Substitutions in a nanobody designed against an Mrr-like protein

The starting design is a 118-residue nanobody modelled against a bacterial target, the restriction system protein Mrr-like N-terminal domain-containing protein. It sits across the end of a target helix and the long loop near the target's C-terminus.

Target sequence: MADKNDLKSWIVEALAAMGGHAHWVAVARHIWATHEADLRESGDLFYTWQYQLGWAAQVLRDEGRIDKPGRGNWTLRDPLAGGQEPAKGA

Starting nanobody sequence: EVQLLESGGGEVQPGGSLRLSCAASGFTVSDYIMHWYRQAPGKQREWVSTILPEGSTFYAESVKGRFTISRDNAKNTLYLQMSSLRAEDTAVYYCARRRRDNPGRKVWGQGTLVTVKP

Co-folded model of the target and the binder:
Amino acid sequence: MADKNDLKSWIVEALAAMGGHAHWVAVARHIWATHEADLRESGDLFYTWQYQLGWAAQVLRDEGRIDKPGRGNWTLRDPLAGGQEPAKGA
Amino acid sequence: EVQLLESGGGEVQPGGSLRLSCAASGFTVSDYIMHWYRQAPGKQREWVSTILPEGSTFYAESVKGRFTISRDNAKNTLYLQMSSLRAEDTAVYYCARRRRDNPGRKVWGQGTLVTVKP
């Protein structure tokens, strides 16, 4: 049975599948395409998951696992970049 | 300078196996999100697999159960173990890392060709 903590893992999975950077709508579409059955069996989360997706993304950002660079885009953060400014490089 | 060099491609019969390697220089593989992609002739480049620094792995549905992404941190090398190969797996395979200065872009290797005979 899925719960709202699964949304965090699914955001990471979706972003990985899309190369580490994607618009949140694309993330939501991927989650539905890959986890629809889990969501349908999740009780209240079936009705709230898109709202809860915002919460999950914010938790991931607070944990340093994603960035929100703007215009609705979410980006996986490399662990070494946590708490440091991104290095400029080739 | 960041560089990626794929190797291990070749010709194989259906049902066969290959292990692809991606030797990395200019960065530590285990510190970054690393990907494999592939591109069949005339098609767009397609995501195959990803490994996160903490070790979690993800796979495209078309390769789940047949391909395994891994790395050897001592050799600073990413691997893709491919088994139960099919004709549709024929493609040039690329390893990739996210660009530090632009998360929407990647650093790519030159690719290694895998041909699965029909």
């Amino acid at each position: 049975m899925a719960d709202k903590n699964d949304l965090k893992s699914w955001i990471v999975e979706a972003l990985a599948a899309m190369g580490g950077h994607a618009h949140w709508v694309a993330v939501a579409r991927h989650i539905w395409a890959t986890h629809e059955a889990d969501l349908r069996e999740s009780g209240d989360l079936f009705y709230t998951w898109q709202y809860q997706l915002g919460w999950a993304a914010q938790v991931l950002r607070d944990e340093g696992r994603i960035d929100k660079p703007g215009r609705g885009n979410w980006t996986l953060r490399d662990p070494l970049a946590g708490g440091q400014e991104p290095a400029k490089g080739a | 300078e960041v560089q990626l060099l794929e190797s291990g491609g070749g010709e194989v019969q259906p049902g066969g196996s290959l292990r692809l390697s991606c030797a990395a220089s200019g960065f530590t593989v285990s510190d970054y999100i690393m990907h494999w992609y592939r591109q069949a002739p005339g098609k767009q480049r397609e995501w195959v697999s990803t490994i996160l620094p903490e070790g979690s792995t993800f796979y495209a549905e078309s390769v789940k159960g047949r391909f395994t992404i891994s790395r050897d941190n001592a050799k600073n090398t990413l691997y893709l173990q491919m088994s139960s190969l099919r004709a549709e797996d024929t493609a040039v395979y690329y390893c990739a890392r996210r660009r530090r200065d632009n998360p929407g872009r990647k650093v790519w290797g030159q690719g290694t060709l895998v041909t699965v005979k029909p």

Residues are numbered sequentially along each chain, without an antibody numbering scheme. All structures and effects on binding described here come from computational prediction, not from experiment.

On the helix side, the nanobody's Phe58 in CDR2 lies against target Val12, Glu13 and Ala16. Binder Thr50 also meets target Ala16, framework Trp47 covers target Ala16 and Ala17, and binder His35 and Lys106 touch target Gly19. On the loop side, binder Pro103, Ile33, Pro53 and Asp31 rest on target Thr75, Leu76, Pro79 and Leu80, respectively, while binder Arg98 forms a salt bridge with target Asp78. This design is the initial running best. Every substitution is made in the nanobody, on the running best at that point.

Pro103Thr, in CDR3, ranks worse than the starting design. The proline rests on target Thr75, whereas the threonine mutant cannot be placed reliably on the target. Proline restricts the backbone, so it may help hold CDR3 in shape.

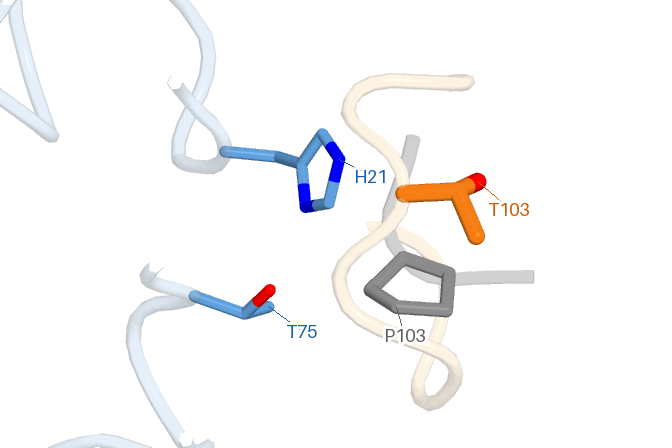
Pro103Thr is laid onto the earlier pose, with the old side chain gray, the new one orange, and target His21 and Thr75 blue. The close-ups each come from a single predicted structure, whose polar contacts are dashed; only those that persist from model to model count as bonds in the text.

Arg100Phe, also in CDR3, is predicted to be neutral. The arginine has no consistent partner in this design. Phenylalanine reaches target Ala81, but binder Asp31 loses target Leu80, and the substitution is not kept.

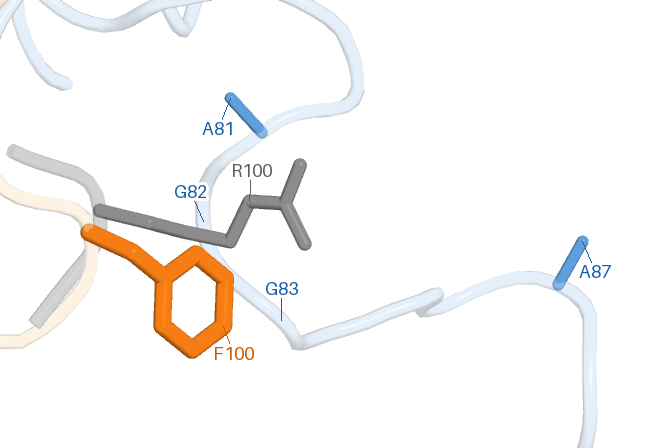
Arg100Phe is shown with target Ala81, Gly82, Gly83 and Ala87.

Val107Ala is predicted to be damaging. This CDR3 valine makes no lasting contact with the target, yet shortening it leaves the pose uncertain. The contacts do not explain the result.

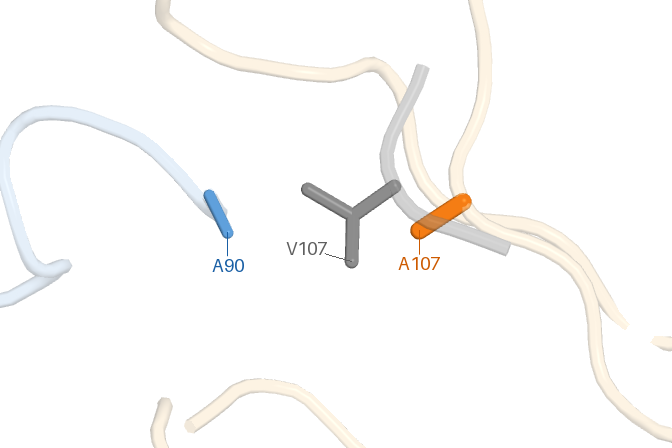
Val107Ala is shown with target Ala90.

Arg100Tyr ranks about level with the running best. Unlike the arginine, tyrosine lies against target Ala81, Glu85 and Pro86, and binder Glu54 gains a salt bridge to target Arg65. However, binder His35 loses target Gly19 and binder Phe58 loses target Ala16. Gains and losses may cancel, and the starting design stays.

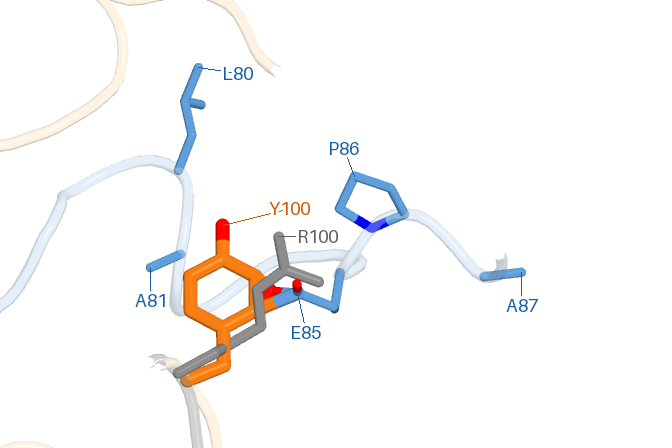
Arg100Tyr appears with target Leu80, Ala81, Glu85, Pro86 and Ala87.

With Leu52Trp, in CDR2, the modelled interface deteriorates. Leucine only grazes target Val12, and the mutant has no dependable pose. There may be too little room here for the much larger indole ring.

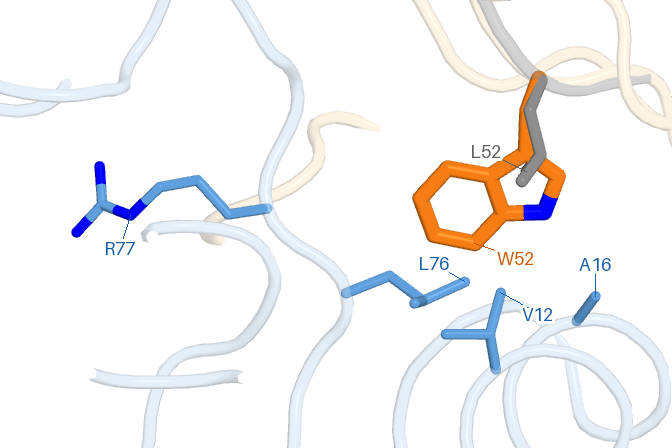
Leu52Trp is laid onto the earlier pose beside target Val12, Ala16, Leu76 and Arg77.

With Tyr32Ala, in CDR1, the modelled interface improves greatly. Tyrosine scarcely reaches target Asp78, while alanine sits against target Leu80. That leucine also gains binder Arg97 and loses binder Asp31, and binder Arg98 trades its salt bridge with target Asp78 for simple packing. Removing the ring plausibly lets the hydrophobic leucine settle closer to the nanobody. This mutant becomes the running best.

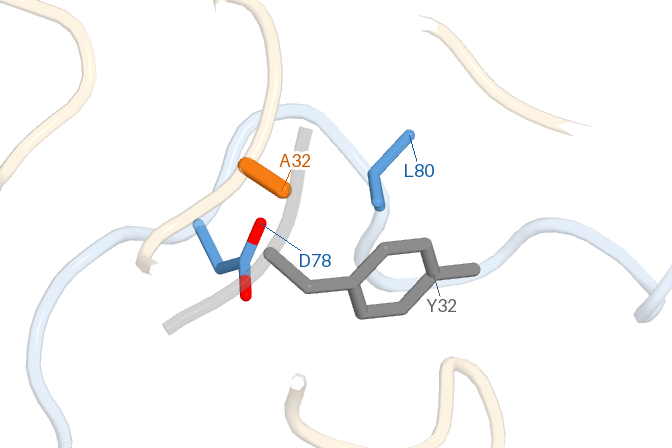
Tyr32Ala is shown with target Asp78 and Leu80.

Phe27Met, in CDR1, is predicted to be strongly deleterious. Phenylalanine only brushes target Leu80, but with methionine no convincing pose emerges. So light a contact hardly accounts for the loss, and the ring may also support CDR1 from within.

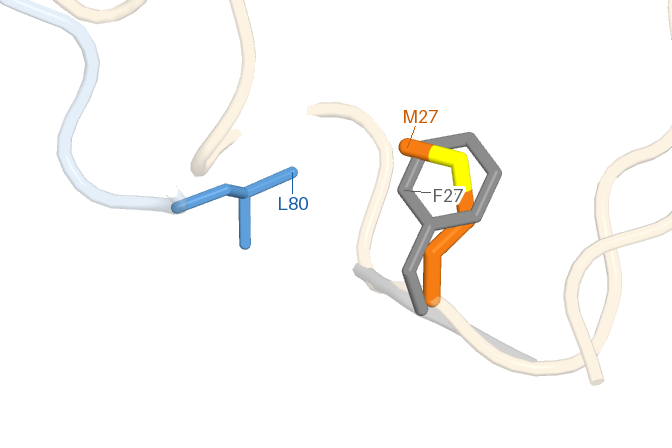
Phe27Met is laid onto the earlier pose beside target Leu80.

Lys106Tyr, in CDR3, ranks far worse. In the running best, lysine lies against target Gly19 and donates a hydrogen bond to its backbone; the mutant's placement is uncertain. A flexible, positively charged side chain probably suits the exposed carbonyls at a helix end better than a rigid ring does.

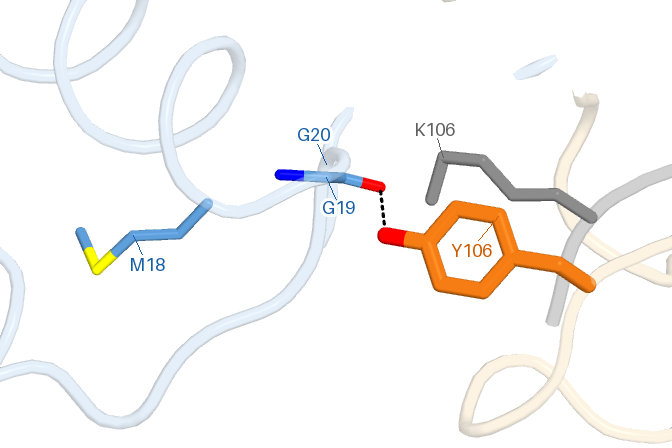
Lys106Tyr appears with target Met18, Gly19 and Gly20.

Arg100Lys is predicted to be tolerated, without displacing the running best. With binder Ala32 in place, the arginine now lies along target Leu80, Gly83, Gln84 and Glu85, with backbone hydrogen bonds to Gly82 and Glu85 and a salt bridge to Glu85. Lysine keeps the packing against target Leu80 and Glu85 and the backbone bond to Glu85. Binder Ile33 gains a backbone hydrogen bond to target Asp78, while binder Ala32 and Arg98 lose their packing. Another long, positive side chain seems sufficient, even without the salt bridge.

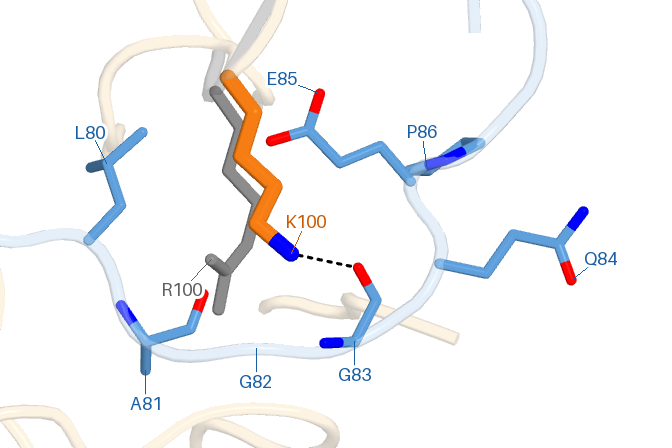
Arg100Lys is shown with the target stretch from Leu80 to Pro86.

Arg100His is predicted to be harmful. The arginine's network gives way to glancing contacts with target Leu80 and Ala90. Histidine is shorter and mostly uncharged, which may keep it from following the target loop.

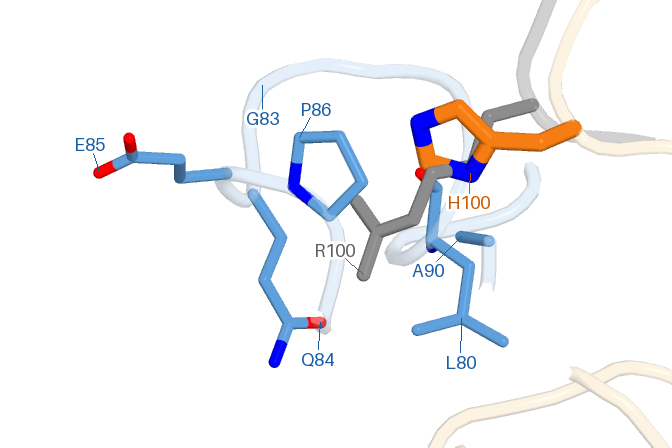
Arg100His appears with target Leu80, Gly83, Gln84, Glu85, Pro86 and Ala90.

Pro53Ala, in CDR2, is predicted to be beneficial. Alanine rests on target Pro79 just as proline does, and binder Asp31 regains target Leu80. A less constrained backbone may allow a small adjustment in fit. The running best now carries Tyr32Ala + Pro53Ala.

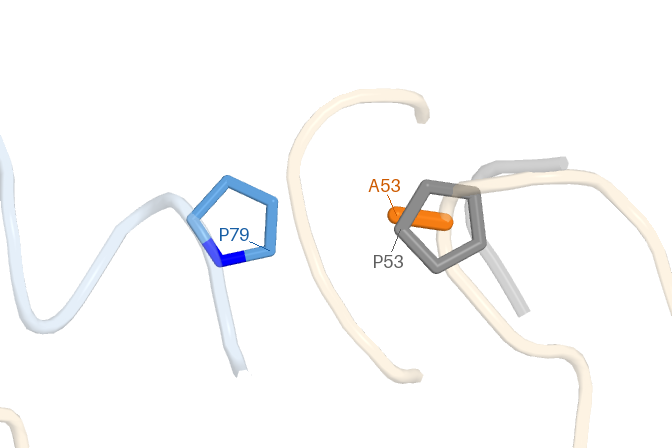
Pro53Ala is shown with target Pro79.

Phe58Met makes the modelled interface deteriorate sharply. Methionine touches the same target residues, Val12, Glu13 and Ala16, but binder Trp47 and Lys106 lose their hydrogen bonds to the backbone of target Ala16 and Gly19, respectively. The flat ring may position the helix so that these bonds can form. A substitution can thus keep its own partners while disturbing those of other residues.

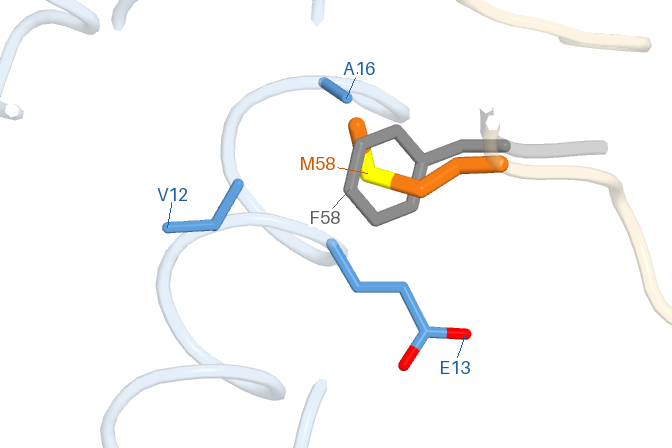
Phe58Met appears with target Val12, Glu13 and Ala16.

Ala32Tyr, which restores the original residue, ranks worse. Tyrosine meets target Asp78 instead of Leu80, and that leucine loses both its packing with binder Phe27 and the hydrogen bond from binder Arg100 to its backbone. Salt bridges appear from binder Arg98 to target Asp78 and from binder Arg100 to target Glu85, but they apparently count for less than enclosing the leucine.

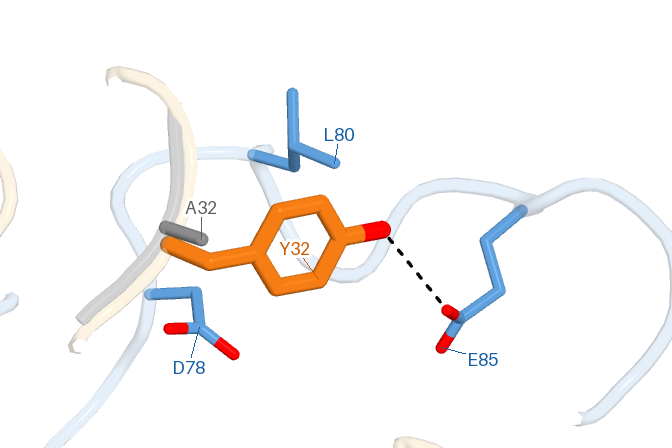
Ala32Tyr is shown with target Asp78, Leu80 and Glu85.

Arg100Asp is predicted to be deleterious. In the current running best, arginine lies against target Leu80 and hydrogen bonds to its backbone, whereas aspartate hardly reaches it. The side chain is short, and its negative charge may also be unwelcome near target Glu85.

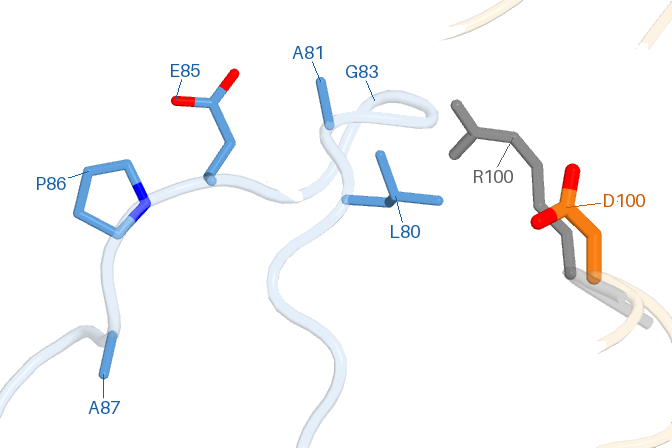
Arg100Asp appears with target Leu80, Ala81, Gly83, Glu85, Pro86 and Ala87.

Arg100Phe, now made on Tyr32Ala + Pro53Ala, ranks worse. The ring contacts target Ala81, Gly83 and Glu85, and a backbone hydrogen bond to Glu85 forms, but the arginine's hold on target Leu80 is gone. The same substitution is neutral in the starting design, probably because arginine has no steady contact to lose there.

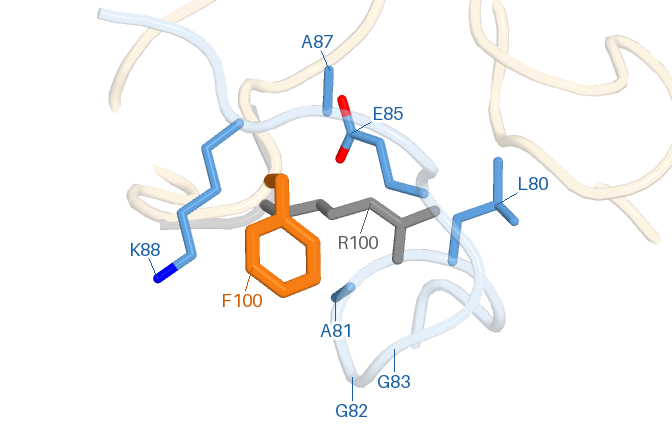
Arg100Phe is shown with target Leu80, Ala81, Gly82, Gly83, Glu85, Ala87 and Lys88.

Gly26Gln, in CDR1, is predicted to be advantageous. Glycine has no regular partner, while glutamine lies against target Pro86, joined by framework Gln3. Binder Arg100 gains target Gly83 but loses its hydrogen bond to target Leu80, binder Asp31 stops packing against that leucine, and binder Arg99 comes near the like charge of target Lys88. Extending the interface along the loop appears to outweigh these costs, and the substitution is kept.

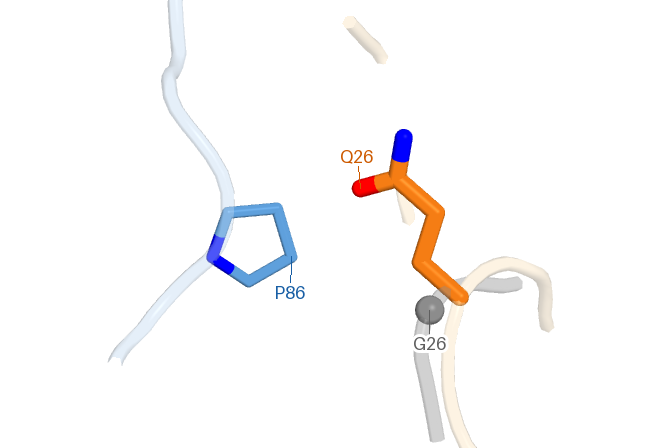
Gly26Gln is shown with target Pro86.

Pro103Ser is predicted to be severely damaging. Proline now touches target His21 as well as Thr75, and serine holds neither. Binder Gln3, Arg98 and Arg99 also lose their packing with target Pro86, Asp78 and Glu85, respectively. Together with the threonine mutant, this suggests that the proline both supplies a nonpolar surface and organizes CDR3.

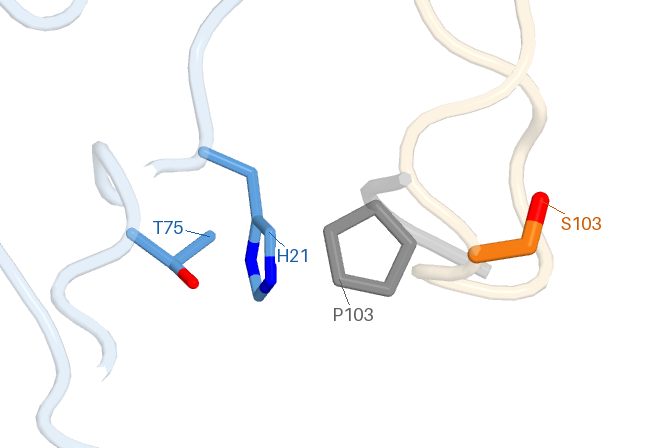
Pro103Ser appears with target His21 and Thr75.

The best design overall is Gly26Gln + Tyr32Ala + Pro53Ala. It ranks far better than the start, and its interface is predicted with confidence.

Final nanobody sequence: EVQLLESGGGEVQPGGSLRLSCAASQFTVSDAIMHWYRQAPGKQREWVSTILAEGSTFYAESVKGRFTISRDNAKNTLYLQMSSLRAEDTAVYYCARRRRDNPGRKVWGQGTLVTVKP

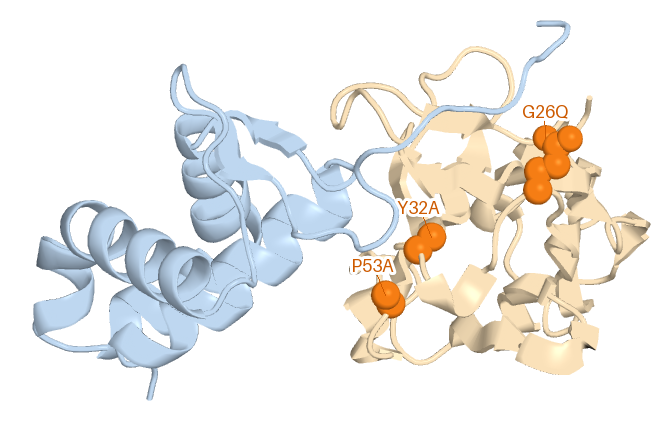
The whole final complex is shown with the target pale blue, the binder pale orange, and the side chains that differ from the start as orange spheres.

The predictions favor a binder that holds the target's helix end and its long loop together. At the helix, they favor an aromatic ring at binder position 58, hydrogen bonds from binder Trp47 and Thr50 to the backbone of target Ala16, and binder Lys106 reaching the backbone of target Gly19. Along the loop, the central feature is target Leu80, surrounded by binder Phe27, Ala32, Arg97 and Arg100. The preferred binder residues are a small alanine at 32 and 53, glutamine at 26 to meet target Pro86, proline at 103 against target His21 and Thr75, and a long, positive side chain at 100.

On the binder, the predictions argue against bulky rings at 32, 52 and 106, methionine in place of Phe27 or Phe58, small polar residues at 103, and trimming Val107 to alanine. Once position 100 engages the loop, they also disfavor histidine, aspartate and phenylalanine there. A close fit around target Leu80 is expected to be worth more than extra salt bridges gained at its expense.